Researcher: The target is the protein ApaG from Candidatus Mesenet, possibly just one domain of it, and the binder is a nanobody.

Target sequence: MSLELQYSCITNEIRVTVQPPFYVDERSTPHKDRYAWFYCIKIKNNGCLTVQLLKRYWKLIDYTGKVDEISEIGIMGEQPILRPGEVFEYISGTYLNAPSGIMQGKYEFISDNSELFEVKIPLFSLDSPYMNKRPH

Starting nanobody: QVQLQESGGGLVQAGGSLRLSCAASAALSDIGLVGWYRQAPGKERAAAAAASRGGTTYAADSVKGRFTISRDNAKNTVYLQMNSLKPEDTAVYYCAALPESRPDFAYWGQGTQVTVSS

The predicted pose of the binder on its target:
Amino acid sequence: MSLELQYSCITNEIRVTVQPPFYVDERSTPHKDRYAWFYCIKIKNNGCLTVQLLKRYWKLIDYTGKVDEISEIGIMGEQPILRPGEVFEYISGTYLNAPSGIMQGKYEFISDNSELFEVKIPLFSLDSPYMNKRPH
Amino acid sequence: QVQLQESGGGLVQAGGSLRLSCAASAALSDIGLVGWYRQAPGKERAAAAAASRGGTTYAADSVKGRFTISRDNAKNTVYLQMNSLKPEDTAVYYCAALPESRPDFAYWGQGTQVTVSS
């Protein structure tokens, strides 16, 4: 009986799991409010059809309410094909100009029966040691 | 923009070691997150290890304990020390850097081939 902290959801039999983002301290940014994280995402095909990831959409919202949206083909240039039971895992990173925020998004997939569908990325928090501090 | 150039790849016996280097065209102190990715034959490119400017590191489970990423900001160089190499580590290895303006790594090197023979 172990508790593992993860963000997870299933859409159209595709499970997306996000490990809690790992905050990294950026020592050479005293003149910028820049905060960085690594994150790891696993995408598992629990369905019976082969699918291919086509596009990815991100929405980033910092604690001040600033919103950034990104839409890209693939994941860092890759459009993985997932046969039934296969997993694609990637590690990446992001910045915010605030000490905390959230990320959410979706993937667009195509199945081998030519159906396009969306797969949700669970909302996850970007937390840092500075998220409770206020400038004087 | 940032240009990255890998070196140090080659042929090595299983159980052996290699050290990959990645030279950056800009001061590495101005480049935040860096990483090493690899692409095995017939597979998608996957992360192996990553490091922050401040020296925090992250490694994929498949290479944890065997691969160590480091960076030398004074030499503008990122390293990947690969130990206890296995045939499944055979891949093209890419150095990558995260741009300031968006998520995800977007600056990529040309890649260096690592081949591990049994």
């Amino acid at each position: 009986m172990s508790l593992e902290l993860q963000y997870s959801c299933i859409t159209n039999e595709i499970r997306v799991t996000v490990q809690p983002p790992f905050y990294v301290d950026e020592r050479s940014t005293p003149h910028k409010d820049r905060y960085a994280w690594f994150y790891c995402i696993k995408i598992k095909n629990n369905g019976c059809l082969t699918v291919q990831l086509l596009k990815r959409y991100w929405k980033l919202i910092d604690y001040t309410g600033k919103v950034d949206e990104i839409s890209e083909i693939g994941i860092m240039g890759e459009q993985p094909i997932l046969r039934p039971g296969e997993v694609f895992e990637y590690i990446s990173g992001t910045y915010l100009n605030a000490p905390s925020g959230i990320m959410q998004g979706k993937y667009e997939f195509i199945s081998d029966n030519s159906e396009l569908f969306e797969v949700k990325i669970p909302l996850f928090s970007l937390d840092s040691p500075y998220m409770n501090k206020r400038p004087h | 923009q940032v240009q990255l150039q890998e070196s140090g790849g080659g042929l090595v016996q299983a159980g052996g070691s290699l050290r990959l280097s990645c030279a950056a065209s800009a001061a590495l102190s101005d480049i935040g997150l860096v990483g090493w990715y690899r692409q095995a034959p017939g597979k998608e490119r996957a992360a192996a290890a990553a490091a922050s400017r401040g020296g925090t590191t992250y490694a994929a489970d498949s290479v944890k304990g065997r691969f160590t990423i480091s960076r030398d900001n004074a030499k503008n160089t990122v390293y990947l020390q690969m130990n206890s190499l296995k045939p499944e580590d055979t891949a093209v290895y890419y150095c990558a850097a995260l741009p300031e303006s968006r998520p995800d790594f977007a600056y990529w090197g040309q890649g260096t081939q690592v081949t591990v023979s049994s």

Where does it sit?

Modeller: On a stretch of the target's strands that includes F22, F38, I91 and Y95, and on the neighbouring loops. All structures and binding outcomes here come from computation, not measurement. Numbering runs sequentially along each chain, without an antibody scheme. Each mutant is compared with the template, the best design so far.

Researcher: In CDR2, T56 rests against the target's F22 and V24. Is binding lost with T56->G?

Modeller: No, the prediction is a gain, so this mutant becomes the template. Glycine only grazes target V24 and D25. The threonine's packing seems dispensable, and the loop may settle more easily without it.

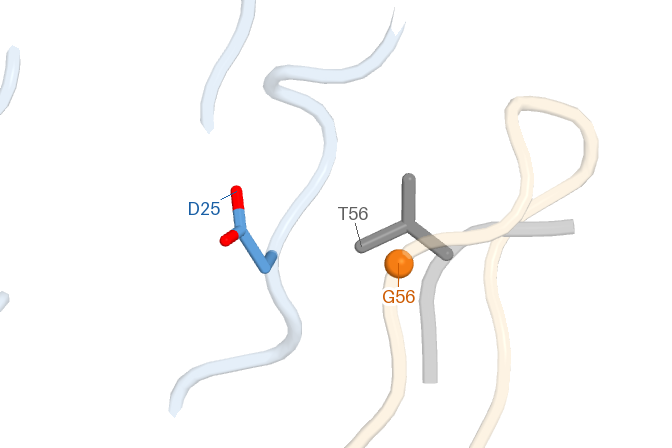
T56->G beside target D25, with the old side chain gray, the new one orange and the target's residues blue. Dashes in these pictures mark polar contacts in a single prediction; the text counts only contacts that most of the models share.

Researcher: A106 in CDR3 has no steady contact with the target. Should I prioritize A106->W?

Modeller: There's no particular reason to; predicted binding is about unchanged, and the template stays. Tryptophan reaches target F38, M76 and S92, hydrogen-bonding to the serine. But binder F105 leaves M76, so the gains may be offset.

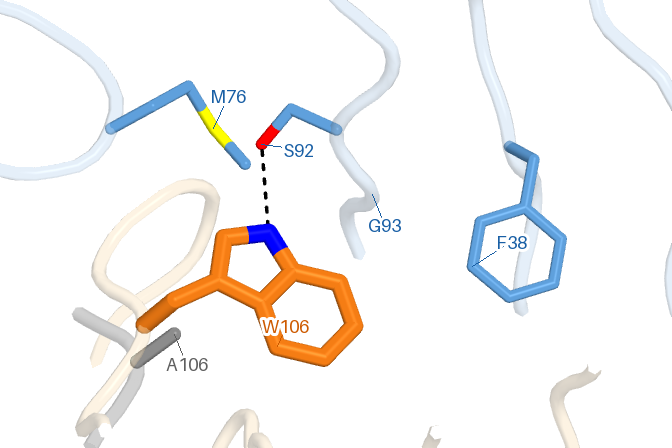
A106->W with target F38, M76, S92 and G93.

Researcher: G32 in CDR1 just brushes target E26 and Y95. Does G32->R make a worse binder than the template?

Modeller: Yes, far worse in the prediction. Arginine lies against target Y95, while binder L98 loses that ring and binder E100 loses its salt bridge to target R34. The long side chain probably crowds out more useful contacts.

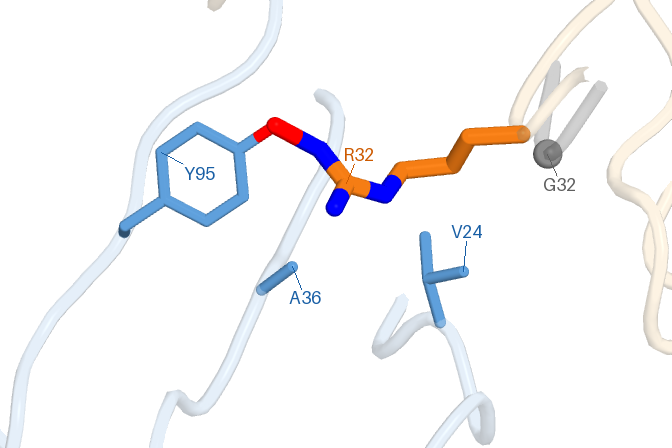
G32->R with target V24, A36 and Y95.

Researcher: Take A50->P, G56->H and Y58->R in CDR2, with L98->G in CDR3. A50 touches target F38, G56 grazes V24 and D25, Y58 has no steady partner here, and L98 lies on target G93 and Y95. Which direction does binding move?

Modeller: Steeply downward, as modelled. The pose shifts, and R58 meets target F22, but the other new residues hold no steady contact. Losing nonpolar packing at 50 and 98 is a plausible cause, though no one mutation can be blamed.

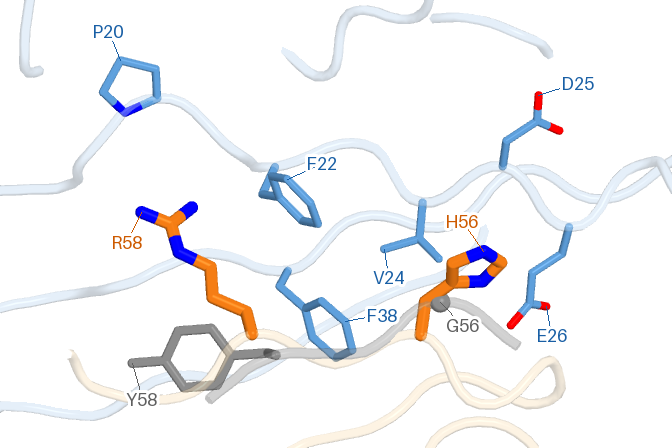
Y58->R and G56->H with target P20, F22, V24, D25, E26 and F38.

Researcher: F105 in CDR3 leans on target M76. Briefly: F105->V and binding?

Modeller: It improves predicted binding and is carried forward. Valine keeps the M76 contact. Binder R45 and A96 now reach target I91, and binder G54 makes a backbone hydrogen bond with target S28, although binder D104 loses its hydrogen bonds. The smaller side chain may let the nanobody seat better.

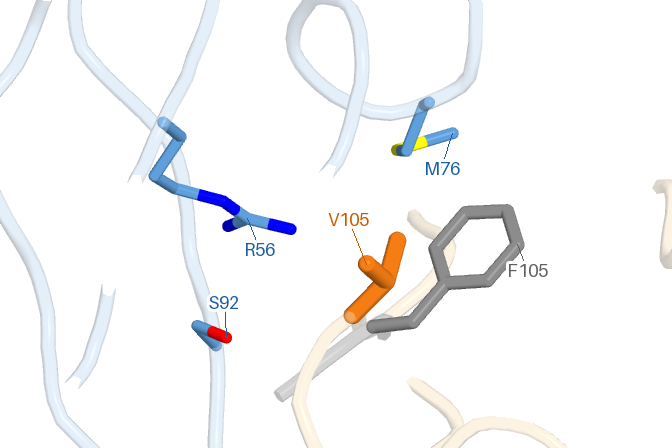
F105->V with target R56, M76 and S92.

Researcher: L33 in CDR1 nestles against target V24, A36 and F38. Is binding lost with L33->D?

Modeller: Yes, it's predicted to decline. Aspartate keeps only F38 of those partners and sits near the target's acidic E26. A charge probably suits this greasy patch poorly, especially with a like charge next door.

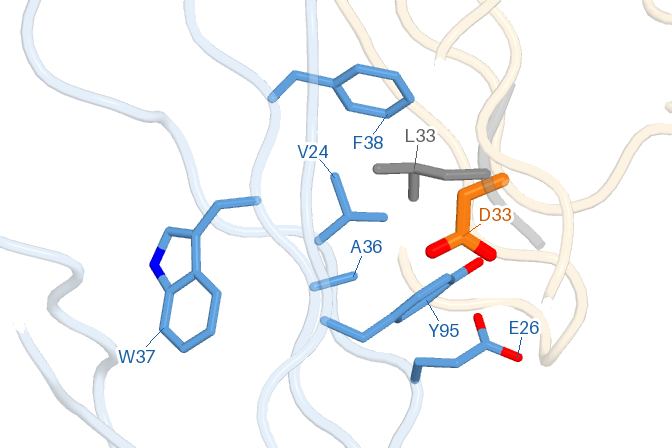
L33->D with target V24, E26, A36, W37, F38 and Y95.

Researcher: In the current template, Y58 touches target F22. Should I prioritize Y58->W?

Modeller: No, deprioritize it; computed binding falls. Tryptophan touches target F22, C40, E89 and I91, but in a different pose. The larger ring may not fit the template's arrangement, so the extra contacts needn't mean a better fit.

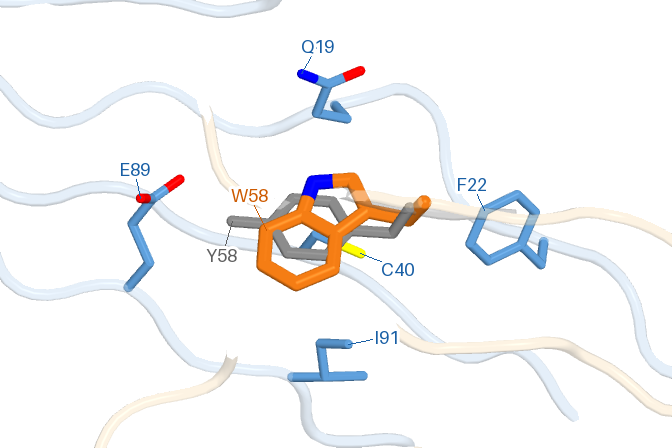
Y58->W with target Q19, F22, C40, E89 and I91.

Researcher: Consider L33->Y, S52->Y, Y58->A and P103->V together. L33 sits on target V24, A36 and F38, and Y58 on F22. S52 in CDR2 touches target E26 and hydrogen-bonds to the D25 backbone, while P103 in CDR3 rests on target Y95. Is this mutant worse than the template?

Modeller: Yes, it's expected to bind worse. Y33 keeps the leucine's partners and hydrogen-bonds to target E26. Y52 trades the D25 bond for one to target R34, A58 touches target F22 and V24, and V103 moves to target W58 and I70. The pose shifts, and the framework's Y37 and R45 lose contacts. The new rings may push the binder out of place, but their effects aren't isolated.

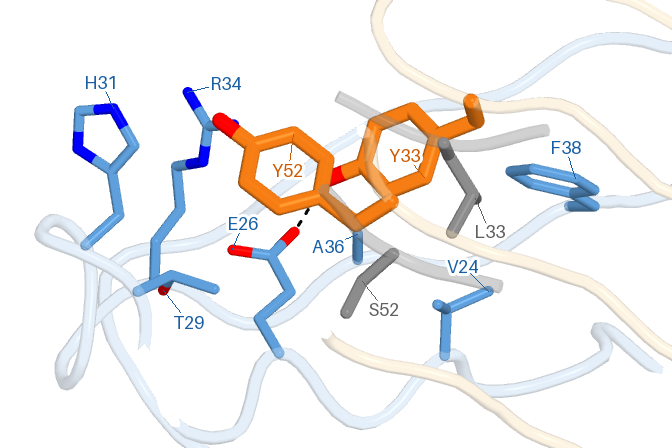
L33->Y and S52->Y with target V24, E26, T29, H31, R34, A36 and F38.

Researcher: Back to Y58, still against target F22. Which way does binding go with Y58->K?

Modeller: Upward in the prediction, making this the template. Lysine still lies on F22, while binder Y37 loses touch with it. The contacts don't explain the gain, though a slim, flexible chain may fit here more easily than tyrosine or tryptophan.

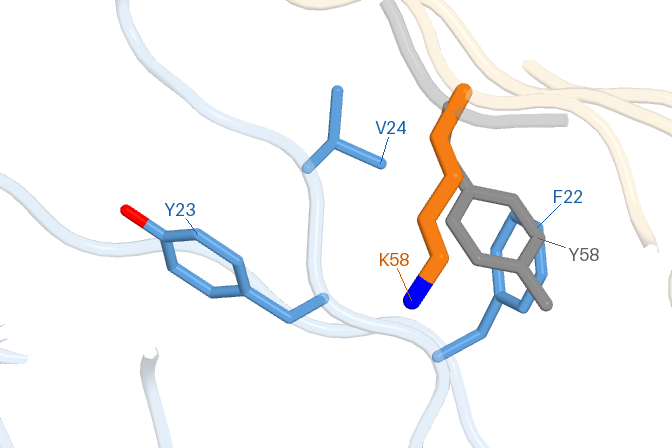
Y58->K with target F22, Y23 and V24.

Researcher: P103 rests on target Y95. Briefly: P103->V alone and binding?

Modeller: No real predicted effect, so proline stays. Valine moves to target W58, I70 and M103, while binder G32 loses a backbone hydrogen bond to target Y95. It looks like an even trade.

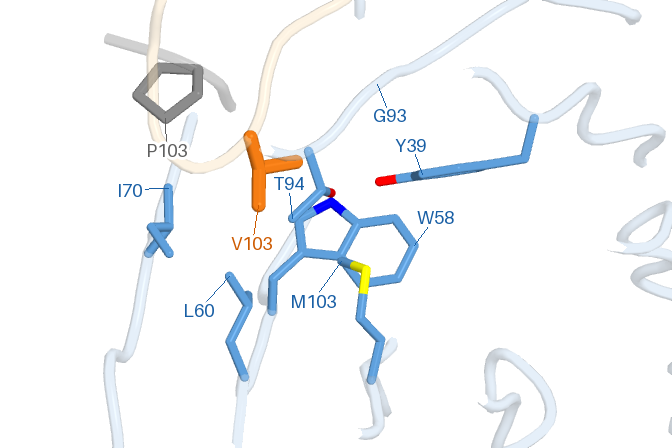
P103->V with target Y39, W58, L60, I70, G93, T94 and M103.

Researcher: L98 covers target F38, G93, T94 and Y95, and its backbone hydrogen-bonds to Y95. Is binding lost with L98->I?

Modeller: Yes, the predicted loss is large. Isoleucine keeps all of that except T94, but binder G32 loses its bond to target Y95, L33 leaves target W37, and G54 loses a bond to target E26. Branching nearer the backbone may disturb the neighbouring loops, which suggests that shape matters here as well as greasiness.

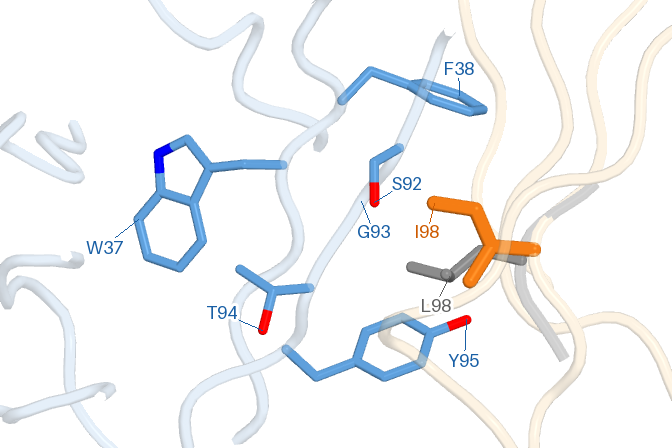
L98->I with target W37, F38, S92, G93, T94 and Y95.

Researcher: A50 sits against target F22 and F38. Should I prioritize A50->W?

Modeller: No, deprioritize it; modelled binding falls sharply. Tryptophan touches target F22 and V24 but not F38, the pose shifts, and binder G32, L33 and Q39 all lose contacts. There is probably too little room for a large ring.

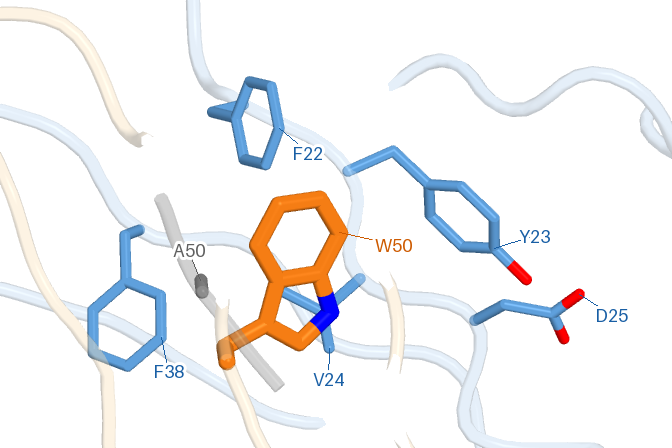
A50->W with target F22, Y23, V24, D25 and F38.

Researcher: Now R53->S and G56->N in CDR2, with E100->R and D104->A in CDR3. R53 is near the target's like-charged R34, and E100 forms a salt bridge with it. G56 grazes target V24, D25 and R27. D104 touches target I70, close to the acidic E72. Is this a worse binder than the template?

Modeller: No, it's predicted to bind better, and it becomes the template. S53 hydrogen-bonds to target E26, N56 to the target's D25 backbone, and R100 to target H31. The backbone of A104 bonds to target S92 and G93. Relief of like-charge repulsion and the new hydrogen bonds may outweigh the lost salt bridge, but the credit belongs to the set.

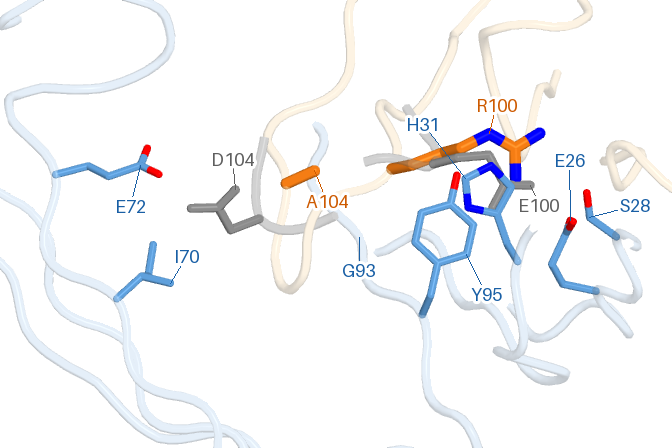
D104->A and E100->R with target E26, S28, H31, I70, E72, G93 and Y95.

Researcher: R100 now lies on target H31 and hydrogen-bonds to it. Which direction does binding move with R100->N?

Modeller: Nowhere; the prediction is about flat, and arginine stays. Asparagine hydrogen-bonds to target R34 instead, so neither the positive charge nor the H31 contact appears essential.

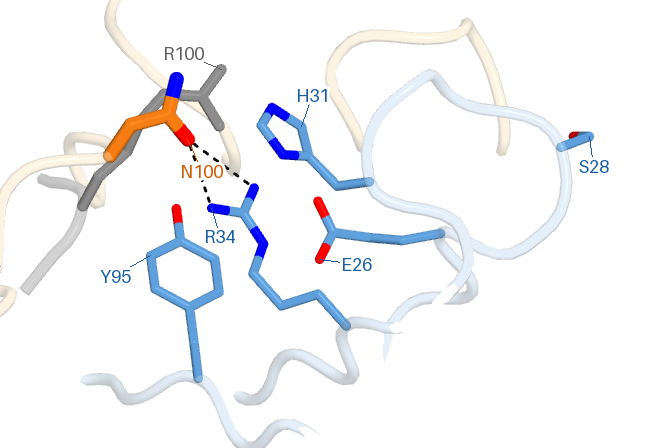
R100->N with target E26, S28, H31, R34 and Y95.

Researcher: S101 in CDR3 only skims target T94 and Y95. Briefly: S101->E and binding?

Modeller: No appreciable computed effect, so the template is unchanged. Glutamate skims the same residues, and its charge probably faces solvent.

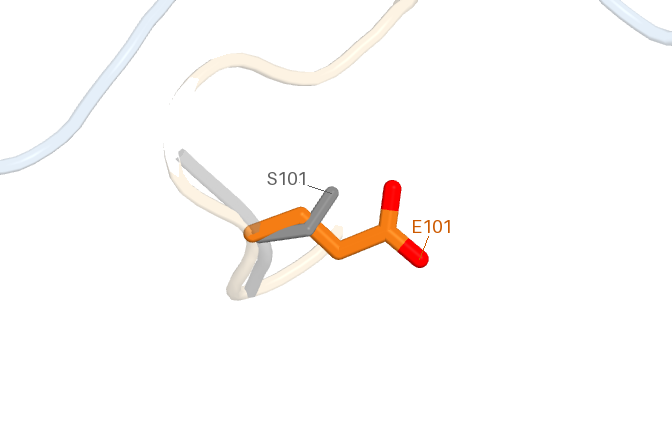
S101->E, with no target residue close enough to be drawn.

Researcher: L98 still spans target F38 and G93 to Y95, with its backbone bond to Y95. Is binding lost with L98->Y?

Modeller: Yes, it drops heavily in the prediction. Tyrosine gives up those contacts for target M76 and S92, and binder L33 comes away from target A36 and W37. As with isoleucine, a different shape seems unable to fill leucine's place without unsettling CDR1.

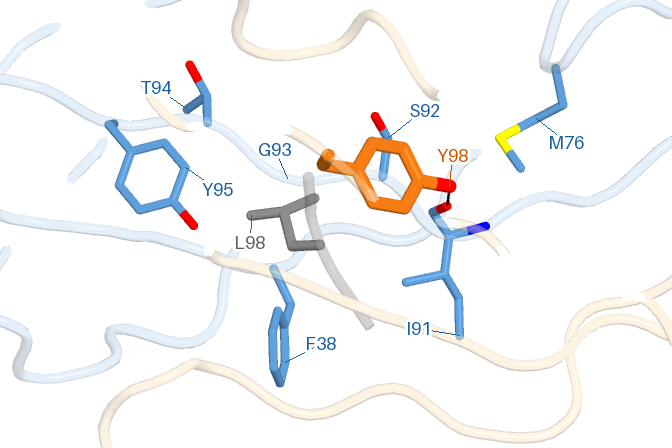
L98->Y with target F38, M76, I91, S92, G93, T94 and Y95.

Researcher: Y107 in CDR3 lies against target M76. Should I prioritize Y107->A?

Modeller: No, deprioritize it; expected binding falls. Alanine hardly reaches the methionine. Binder W108 picks up that contact, but apparently doesn't make up for the tyrosine ring, and binder R100 loses its packing on target H31.

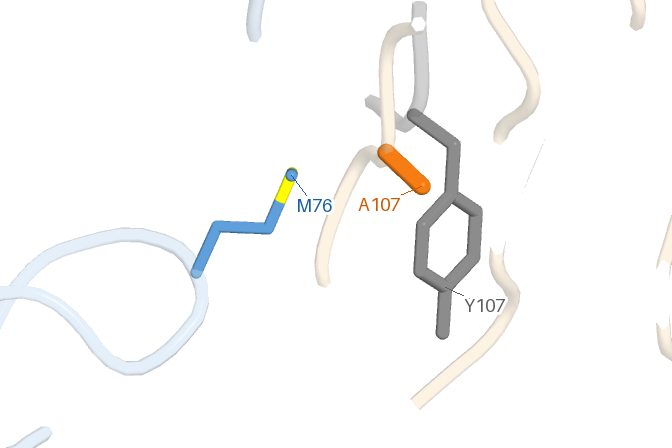
Y107->A with target M76.

Researcher: Which design comes out best overall?

Modeller: The one carrying R53->S, T56->N (by way of glycine), Y58->K, E100->R, D104->A and F105->V. It is predicted to bind far better than the starting nanobody, with a confidently modelled interface.

Final sequence: QVQLQESGGGLVQAGGSLRLSCAASAALSDIGLVGWYRQAPGKERAAAAAASSGGNTKAADSVKGRFTISRDNAKNTVYLQMNSLKPEDTAVYYCAALPRSRPAVAYWGQGTQVTVSS

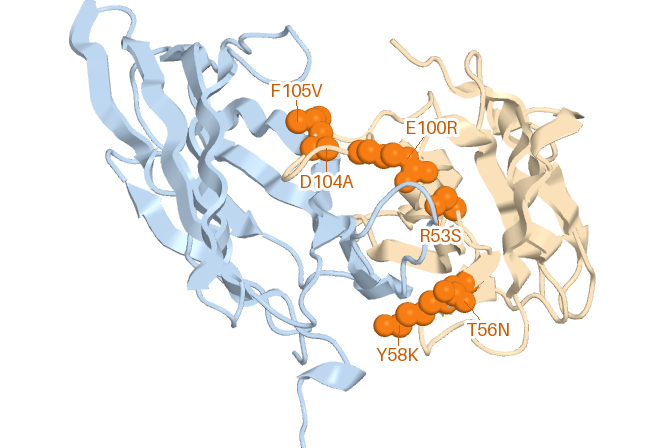
The whole final complex, with the target pale blue, the binder pale orange and the side chains that differ from the start as orange spheres.

Researcher: So what does this target want from a binder?

Modeller: The predictions favor a closely fitted nonpolar centre around the target's F38 and Y95. That means leucine at binder positions 33 and 98, a small alanine at 50, and glycine kept at 32. Against target M76 they favor valine over phenylalanine at 105 and tyrosine over alanine at 107. Against target F22, lysine at 58 does better than tyrosine or tryptophan.

Around that centre, they favor a combination of serine at 53 and asparagine at 56, bonding to target E26 and D25, with alanine at 104, whose backbone meets target S92 and G93. Positions 100, 101, 103 and 106 tolerate the single swaps made against a template there.

They argue against bulk at 32 and 50, an acid at 33, and even a near match for leucine at 98. Extra contacts from a bigger side chain bring no predicted benefit when they come at the cost of the existing fit.